Designing a nanobody against the adapter protein ClpS

A methionine, with its flexible, sulfur-containing side chain, sits on a helix in the middle of the site studied here. It belongs to the target, the ATP-dependent Clp protease adapter protein ClpS from Campylobacterota, and the binder is a nanobody of 124 residues. Nothing here is measured: the structures are predictions, and every effect described rests on a computed assessment of the modelled interface.

Target sequence, possibly a single domain of the protein: MSNEIEIELNEDLEVEEPKKYNVFLLNDDYSTMDFVIDVLVKVFRKTNSEAETIMLNIHNNGKGLCGVYSFEIASTKVAQVKTMSREKGFPLKAVMEEE

Starting nanobody: QVQLVESGGGLVQAGGSLRLSCAASRRTTRFFAMAWFRQAPGKEREFVAKILSVGGETTYGDSVKGRFTISRDNAEYLVYLQMDSLKPEDTAVYYCAATTGLGNLDTEEGYQYWGQGTQVTVSS

Residues are numbered sequentially along each chain, with no antibody numbering scheme. The methionine is the target's M33, which lies in a helical stretch with D34 and V36, just after a loop running from N27 to T32. A second helical stretch supplies E52, M55, L56, I58, H59 and N60. The nanobody meets this surface with all three of its binding loops, CDR1, CDR2 and CDR3. Each trial makes a substitution in the nanobody and is compared with the baseline, meaning the best design up to that point.

Trial 1 is R30->S, in CDR1. The arginine lies against the target's M33 and forms salt bridges with its D34 and E52. The substitution is predicted to be beneficial. Serine keeps just a hydrogen bond to D34, while the binder's V54 gains contact with the target's M55. Exposed salt bridges often contribute little, because they compete with water and restrain a flexible side chain, and that may be why these can be spared. S30 is carried into the baseline.

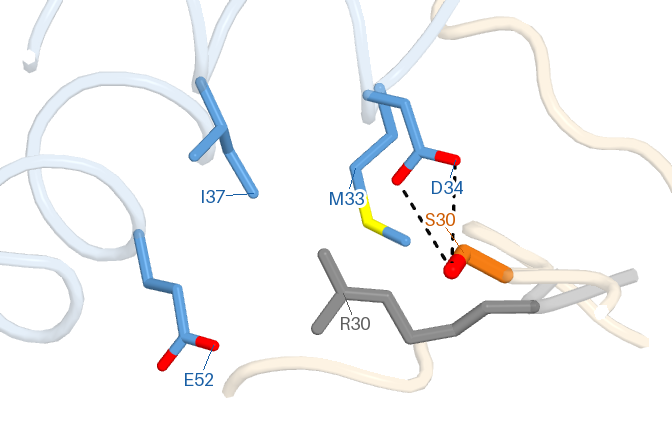
R30->S beside the target's M33, D34, I37 and E52, with the old side chain in gray, the new one in orange and target residues in blue. In every panel, a dashed line is a polar contact in that particular model; the discussion ignores those that don't recur across predictions.

Trial 2, F32->Y, adds a hydroxyl to a CDR1 ring that rests on the target's M33, M55, L56 and H59. Predicted affinity is much lower. The variant cannot be placed on the target with confidence, so there are no new contacts to read. A plausible explanation is that the hydroxyl would be pushed into a largely nonpolar patch with no partner to replace water. F32 stays.

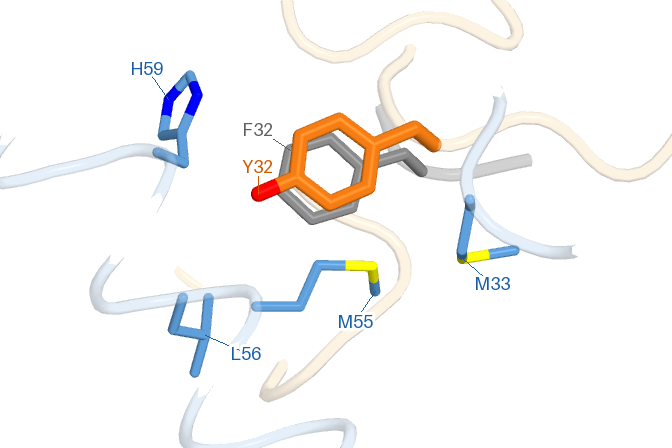
F32->Y with the target's M33, M55, L56 and H59.

Trial 3 moves one residue back to F31->D, where the phenylalanine only grazes the target's M33. The calculation strongly disfavors the change, and it yields no reliable arrangement of the complex. So faint a contact does not explain the result. The ring may help shape CDR1, or an added negative charge may be unwelcome near a site that is already acidic. F31 is retained.

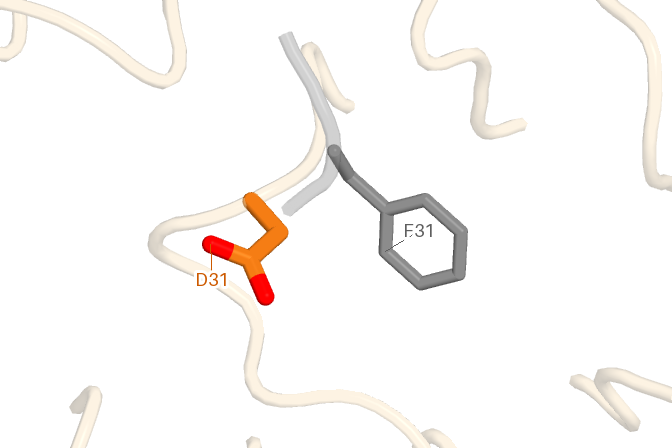
F31->D, with no target residue near enough to be drawn.

Trial 4 is L52->N, in CDR2. This leucine is in marginal contact with the target's L56 and H59. The variant is predicted to bind far worse, and its position on the target is uncertain. Asparagine is roughly the size of leucine but polar, so the loss may reflect a need for nonpolar packing beside the interface or within the nanobody itself. The baseline keeps L52.

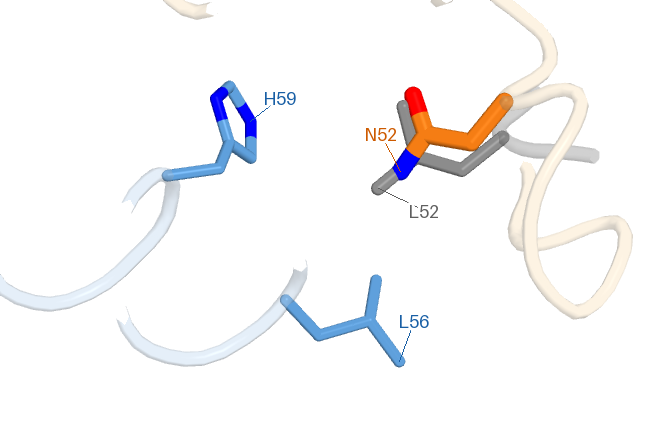
L52->N near the target's L56 and H59.

Trial 5, V54->L, lengthens a CDR2 side chain that sits against the target's E52, M55 and L56. The effect is predicted to be strongly deleterious. Leucine keeps those neighbors and reaches the target's M33 as well, a reminder that more contact need not mean a better fit. The longer side chain probably crowds a space that the compact valine already fills. V54 remains.

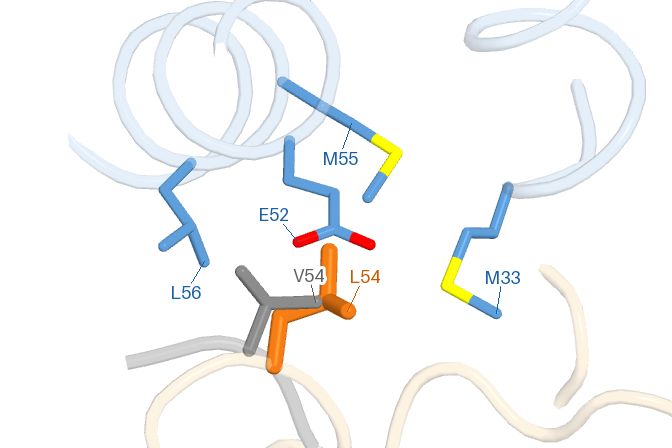
V54->L among the target's M33, E52, M55 and L56.

Trial 6 turns to CDR3 with L102->I. The leucine nestles against the target's M33, M55 and I58, and its backbone forms a hydrogen bond to H59. Predicted affinity is higher. Isoleucine preserves all of this, adds contact with the target's V36 and makes a backbone-to-backbone hydrogen bond with its S31. The binder's K50 also gains a hydrogen bond to H59. The two side chains are isomers, so shape is the likely cause: branching closer to the backbone seems to seat the loop better between the helices. I102 joins the baseline.

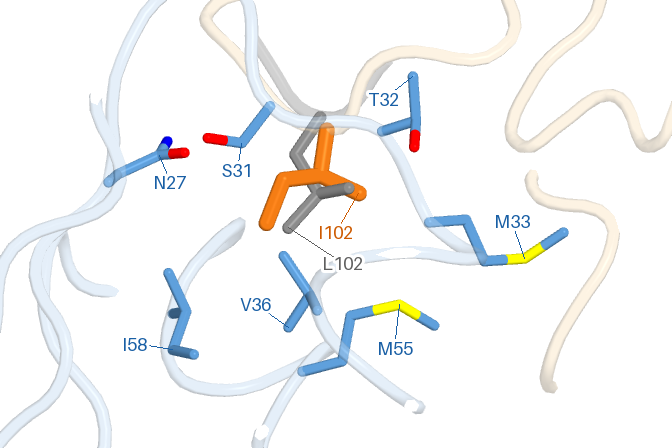
L102->I with the target's N27, S31, T32, M33, V36, M55 and I58.

Trial 7, F32->M, puts a flexible nonpolar chain in place of the ring that covers the target's M33, M55, L56 and H59. This design is predicted to bind worse. Methionine no longer reaches L56, and CDR3 shifts too. The binder's I102 leaves M55 and I58 and touches the target's S31, the backbone of G103 bonds to that of the target's D28, and N104 meets the target's D29. The ring may therefore help hold CDR3 against the helices, besides making its own contacts. F32 is kept.

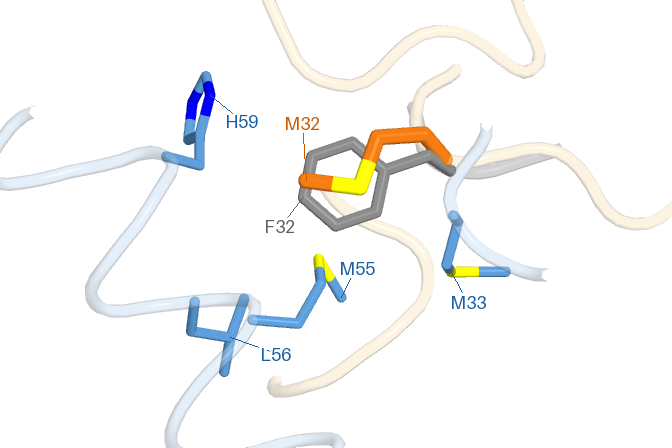
F32->M next to the target's M33, M55, L56 and H59.

Trial 8 repeats F32->Y, now with I102 in the baseline and the phenylalanine still on the target's M33, M55, L56 and H59. Again the substitution is predicted to be strongly deleterious. This time there is a structure to inspect, and tyrosine touches only M33 and M55. The binder's K50 loses its hydrogen bond to H59, V54 loses M55, and I102 slips off M33 toward the target's D28 and S31, although L52 gains contact with H59. The interface apparently has to rearrange to accommodate the hydroxyl. The baseline is unchanged.

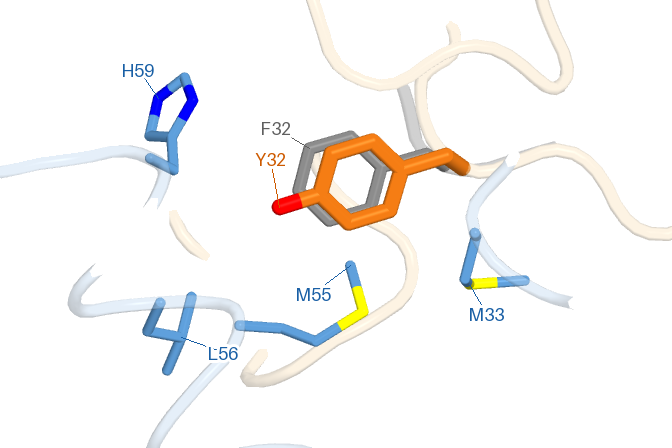
F32->Y in the I102 background, with the target's M33, M55, L56 and H59.

Trial 9 is G103->K, at a CDR3 glycine whose backbone forms a hydrogen bond to the target's H59. Predicted affinity falls sharply, and no trustworthy binding geometry emerges. The target's D28 and D29 are nearby and might seem to invite a positive charge. Glycine, however, allows tight turns and close approaches that other residues do not, and the loop may depend on that. G103 stays.

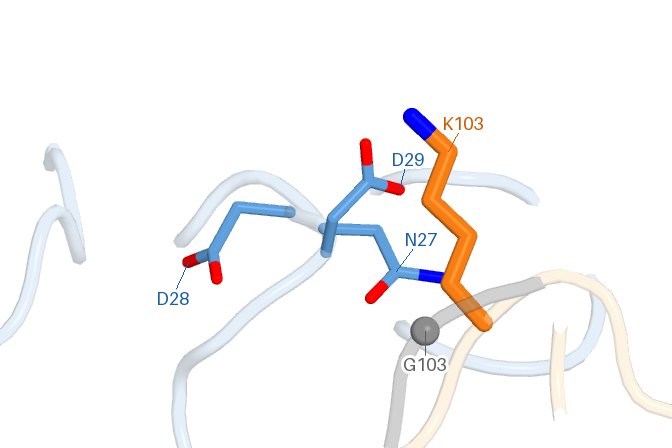
G103->K near the target's N27, D28 and D29.

Trial 10 is I102->T. The isoleucine contacts the target's M33, V36, M55 and I58, with hydrogen bonds from its backbone to S31 and H59. The change is heavily disfavored by the calculation, which cannot settle on a docked position. Threonine branches at the same carbon as isoleucine but is shorter and carries a hydroxyl. Branching alone is evidently not enough, and the position probably needs nonpolar bulk too. I102 is retained.

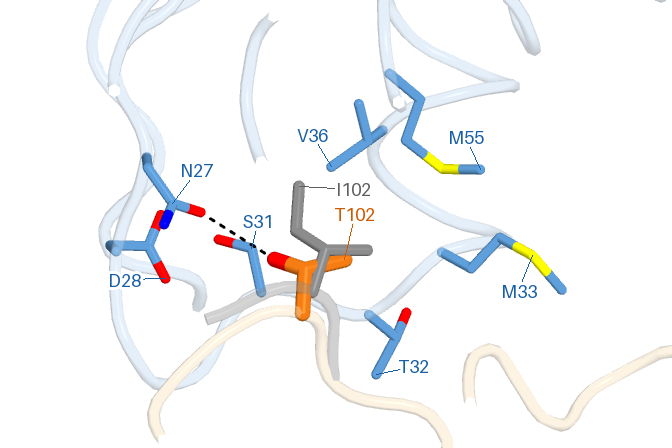
I102->T with the target's N27, D28, S31, T32, M33, V36 and M55.

Trial 11, G101->R, replaces another CDR3 glycine, one that just brushes the target's S31 and T32. The variant is predicted to bind much better. Arginine lies against the target's Y30, and the binder's N104 gains contact with the target's D29. Arginine's long chain and flat guanidinium group pair well with aromatic rings, so the gain likely comes from extending the interface onto the target's loop. The acidic surroundings may also help, though no salt bridge appears. R101 enters the baseline.

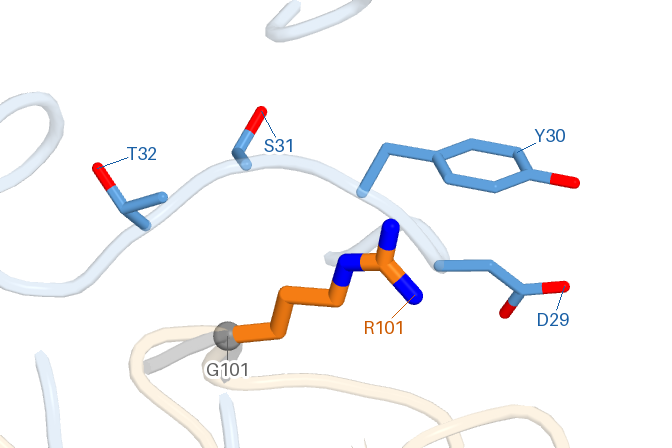
G101->R beside the target's D29, Y30, S31 and T32.

Trial 12, F32->S, removes the ring from the target's M33, M55, L56 and H59 and leaves a small polar group. Predicted affinity is lower. Serine touches only M33. The binder's I102 loses I58 and picks up the target's N27 and D28, while L52 meets H59. As with methionine, CDR3 seems to drift toward the target's loop once the ring is gone. Tyrosine's losses, on earlier baselines, are larger, which suggests that underfilling this space costs less than forcing a hydroxyl deep into it. F32 remains.

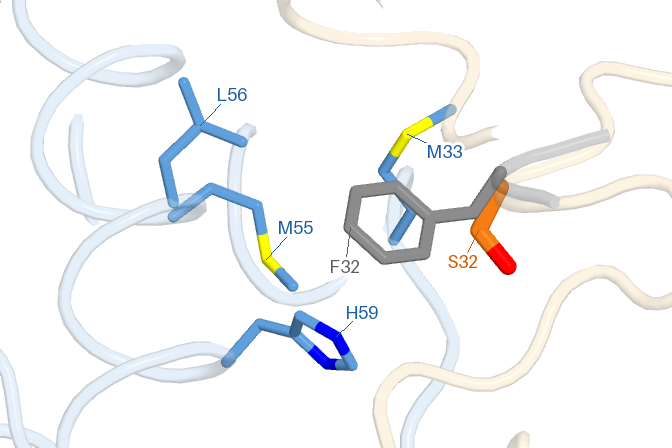
F32->S facing the target's M33, M55, L56 and H59.

Trial 13 is L105->I, at a CDR3 leucine that leans on the target's H59. The substitution is predicted to be neutral. Isoleucine makes the same contact. The exchange that matters at position 102 makes little difference here, perhaps because resting against a single side chain demands less precise shape than fitting between helices. The baseline keeps L105.

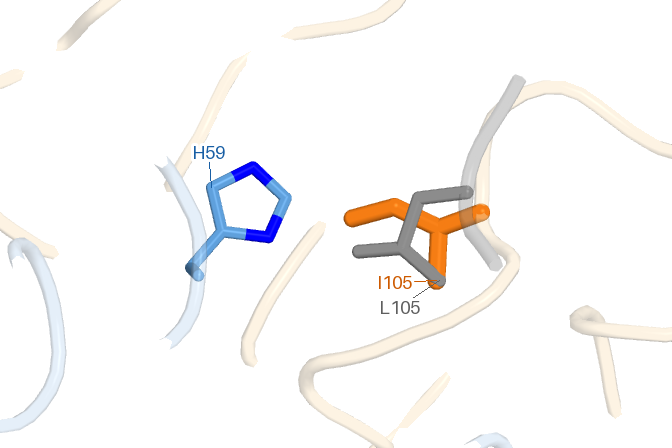
L105->I next to the target's H59.

Trial 14 is T100->A. This CDR3 threonine touches the target's T32, and its backbone forms a hydrogen bond with the backbone of M33. Predicted affinity is essentially unchanged. Alanine preserves both interactions, as is reasonable when the hydrogen bond uses only main-chain atoms. The threonine hydroxyl appears dispensable, but with nothing gained, T100 stays.

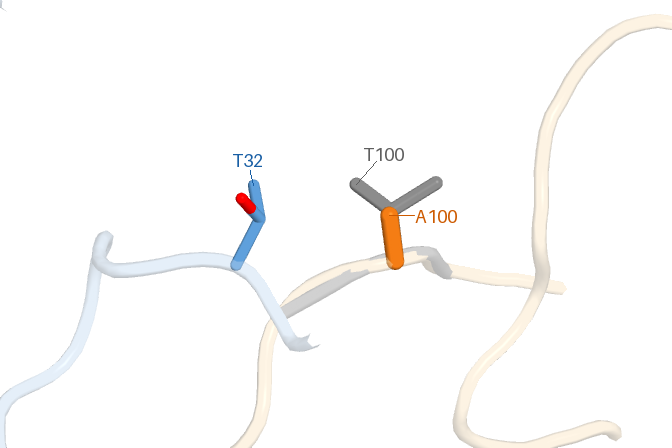
T100->A beside the target's T32.

Trial 15, S30->R, restores the original arginine in place of the serine that forms a hydrogen bond to the target's D34. The calculation has no clear preference between them. Arginine regains contact with M33 and the salt bridge to D34, though not the one to E52. Serine's advantage in trial 1 thus seems to depend on the rest of the design, and in neither comparison do salt bridges here bring a predicted gain. S30 is kept.

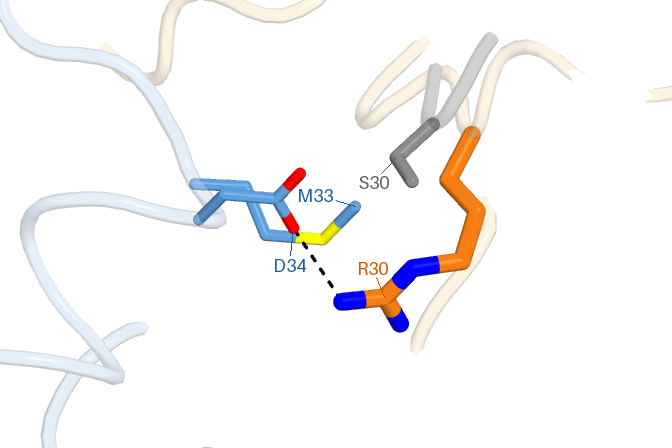
S30->R with the target's M33 and D34.

Trial 16, S53->T, adds a methyl group to a CDR2 serine that only skims the target's M33. The variant is predicted to bind about as well as the baseline. Threonine is just as peripheral, and the neighboring L52 gains contact with the target's H59. There appears to be room for the methyl but little for it to do. S53 is retained.

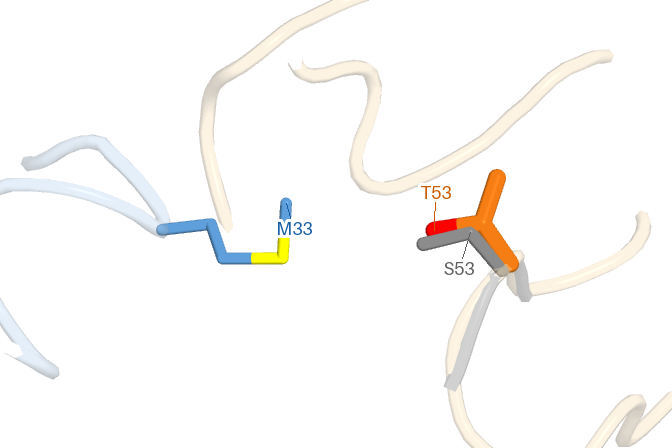
S53->T near the target's M33.

Trial 17 is G103->R. In the current baseline this glycine lightly touches the target's N27, D28 and D29. The substitution is predicted to be severely deleterious. Arginine does pack against those residues and forms a salt bridge with D29. The binder's N104 trades its packing on D29 for a hydrogen bond, and I102 gains the target's N27. Yet I102 also loses V36, and K50 loses its hydrogen bond to H59. Taken with the lysine result, this suggests that a long side chain here displaces CDR3 at a cost that charge pairing cannot repay. G103 remains.

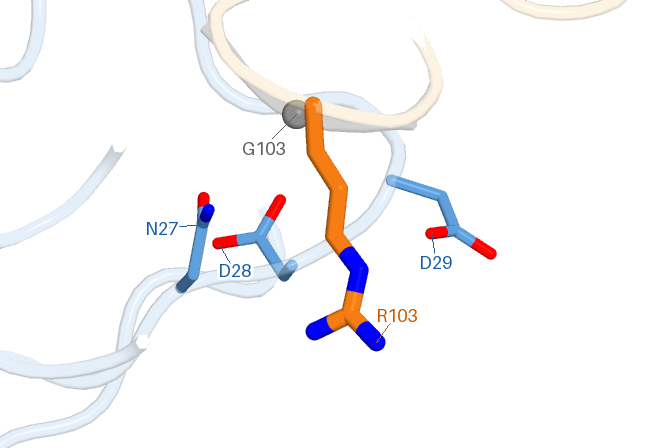
G103->R with the target's N27, D28 and D29.

Trial 18, S53->V, puts a nonpolar side chain in place of the serine that lies at the fringe of the target's M33. The predicted effect is neutral. Valine makes no persistent contact with the target, and the binder's L52 again meets H59. Serine, threonine and valine behave alike, so this side chain probably contributes little to the interface. The baseline keeps S53.

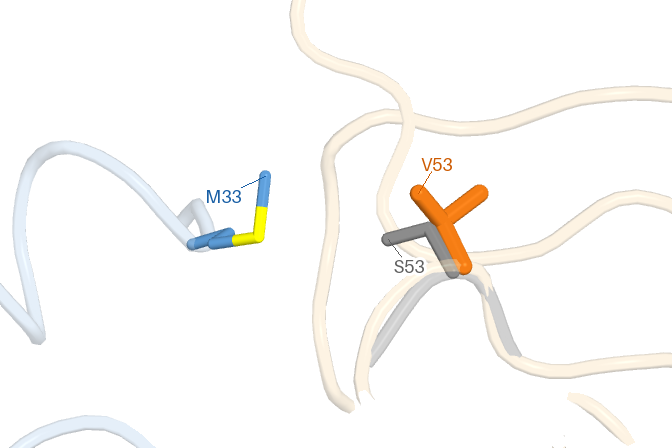
S53->V near the target's M33.

Trial 19, F32->W, enlarges the ring that lies on the target's M33, M55, L56 and H59. It is disfavored by the calculation. Tryptophan keeps the same partners, but the binder's I102 loses contact with M55. The larger ring may intrude on the surface that positions 32 and 102 share. F32 stays.

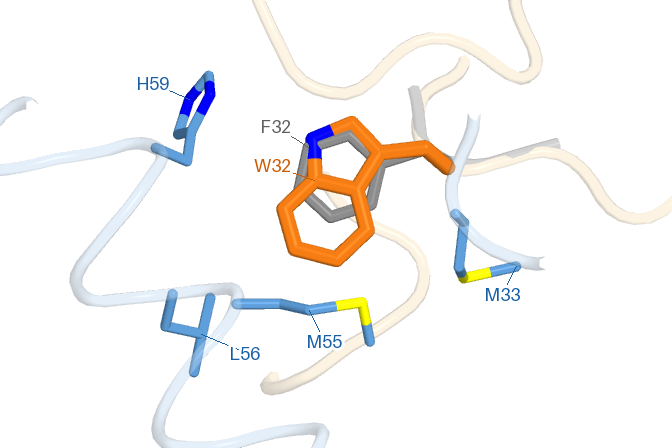
F32->W among the target's M33, M55, L56 and H59.

The best design overall is the one from trial 11, which carries R30->S + G101->R + L102->I. It is predicted to bind much better than the starting nanobody, and its interface is modelled with confidence.

Final nanobody: QVQLVESGGGLVQAGGSLRLSCAASRRTTSFFAMAWFRQAPGKEREFVAKILSVGGETTYGDSVKGRFTISRDNAEYLVYLQMDSLKPEDTAVYYCAATTRIGNLDTEEGYQYWGQGTQVTVSS

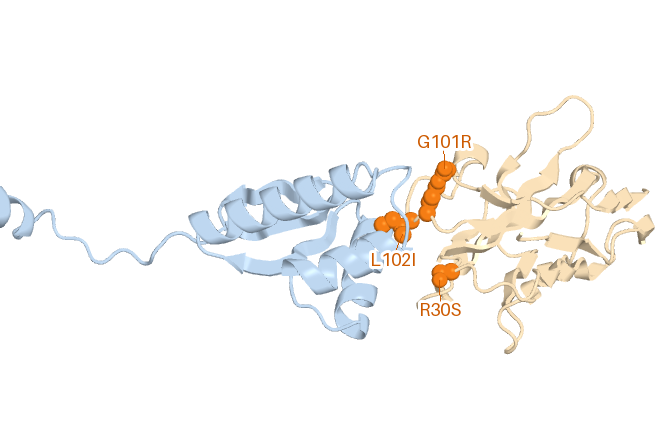
The whole final complex, with the target in pale blue, the binder in pale orange and the side chains that differ from the start as orange spheres.

For this target, the predictions favor a closely fitted nonpolar core around its M33 and M55. The binder's position 32 does best with phenylalanine, ahead of methionine, serine, tryptophan and especially tyrosine. Position 102 favors isoleucine, which reaches the target's V36 and I58, and position 54 favors valine over the longer leucine. Beside this core, the largest predicted gain comes from arginine at 101, lying on the target's Y30. The modelled interface is completed by backbone hydrogen bonds from the binder's positions 100 and 102, and by hydrogen bonds from its K50 and E57 to the target's H59 and N60, although K50 and E57 are untested by substitution.

The calculations leave some latitude in the binder: serine or arginine at 30 in the final background, a small residue at 53, threonine or alanine at 100, and leucine or isoleucine at 105. They disfavor polar replacements at 32 and 102, and also for F31 and L52, even though those two hardly touch the target. They likewise disfavor extra bulk at 32 and 54, and a long basic side chain in place of G103. Overall, the predictions favor keeping the core snug and nonpolar, and adding contacts only where they leave its fit undisturbed.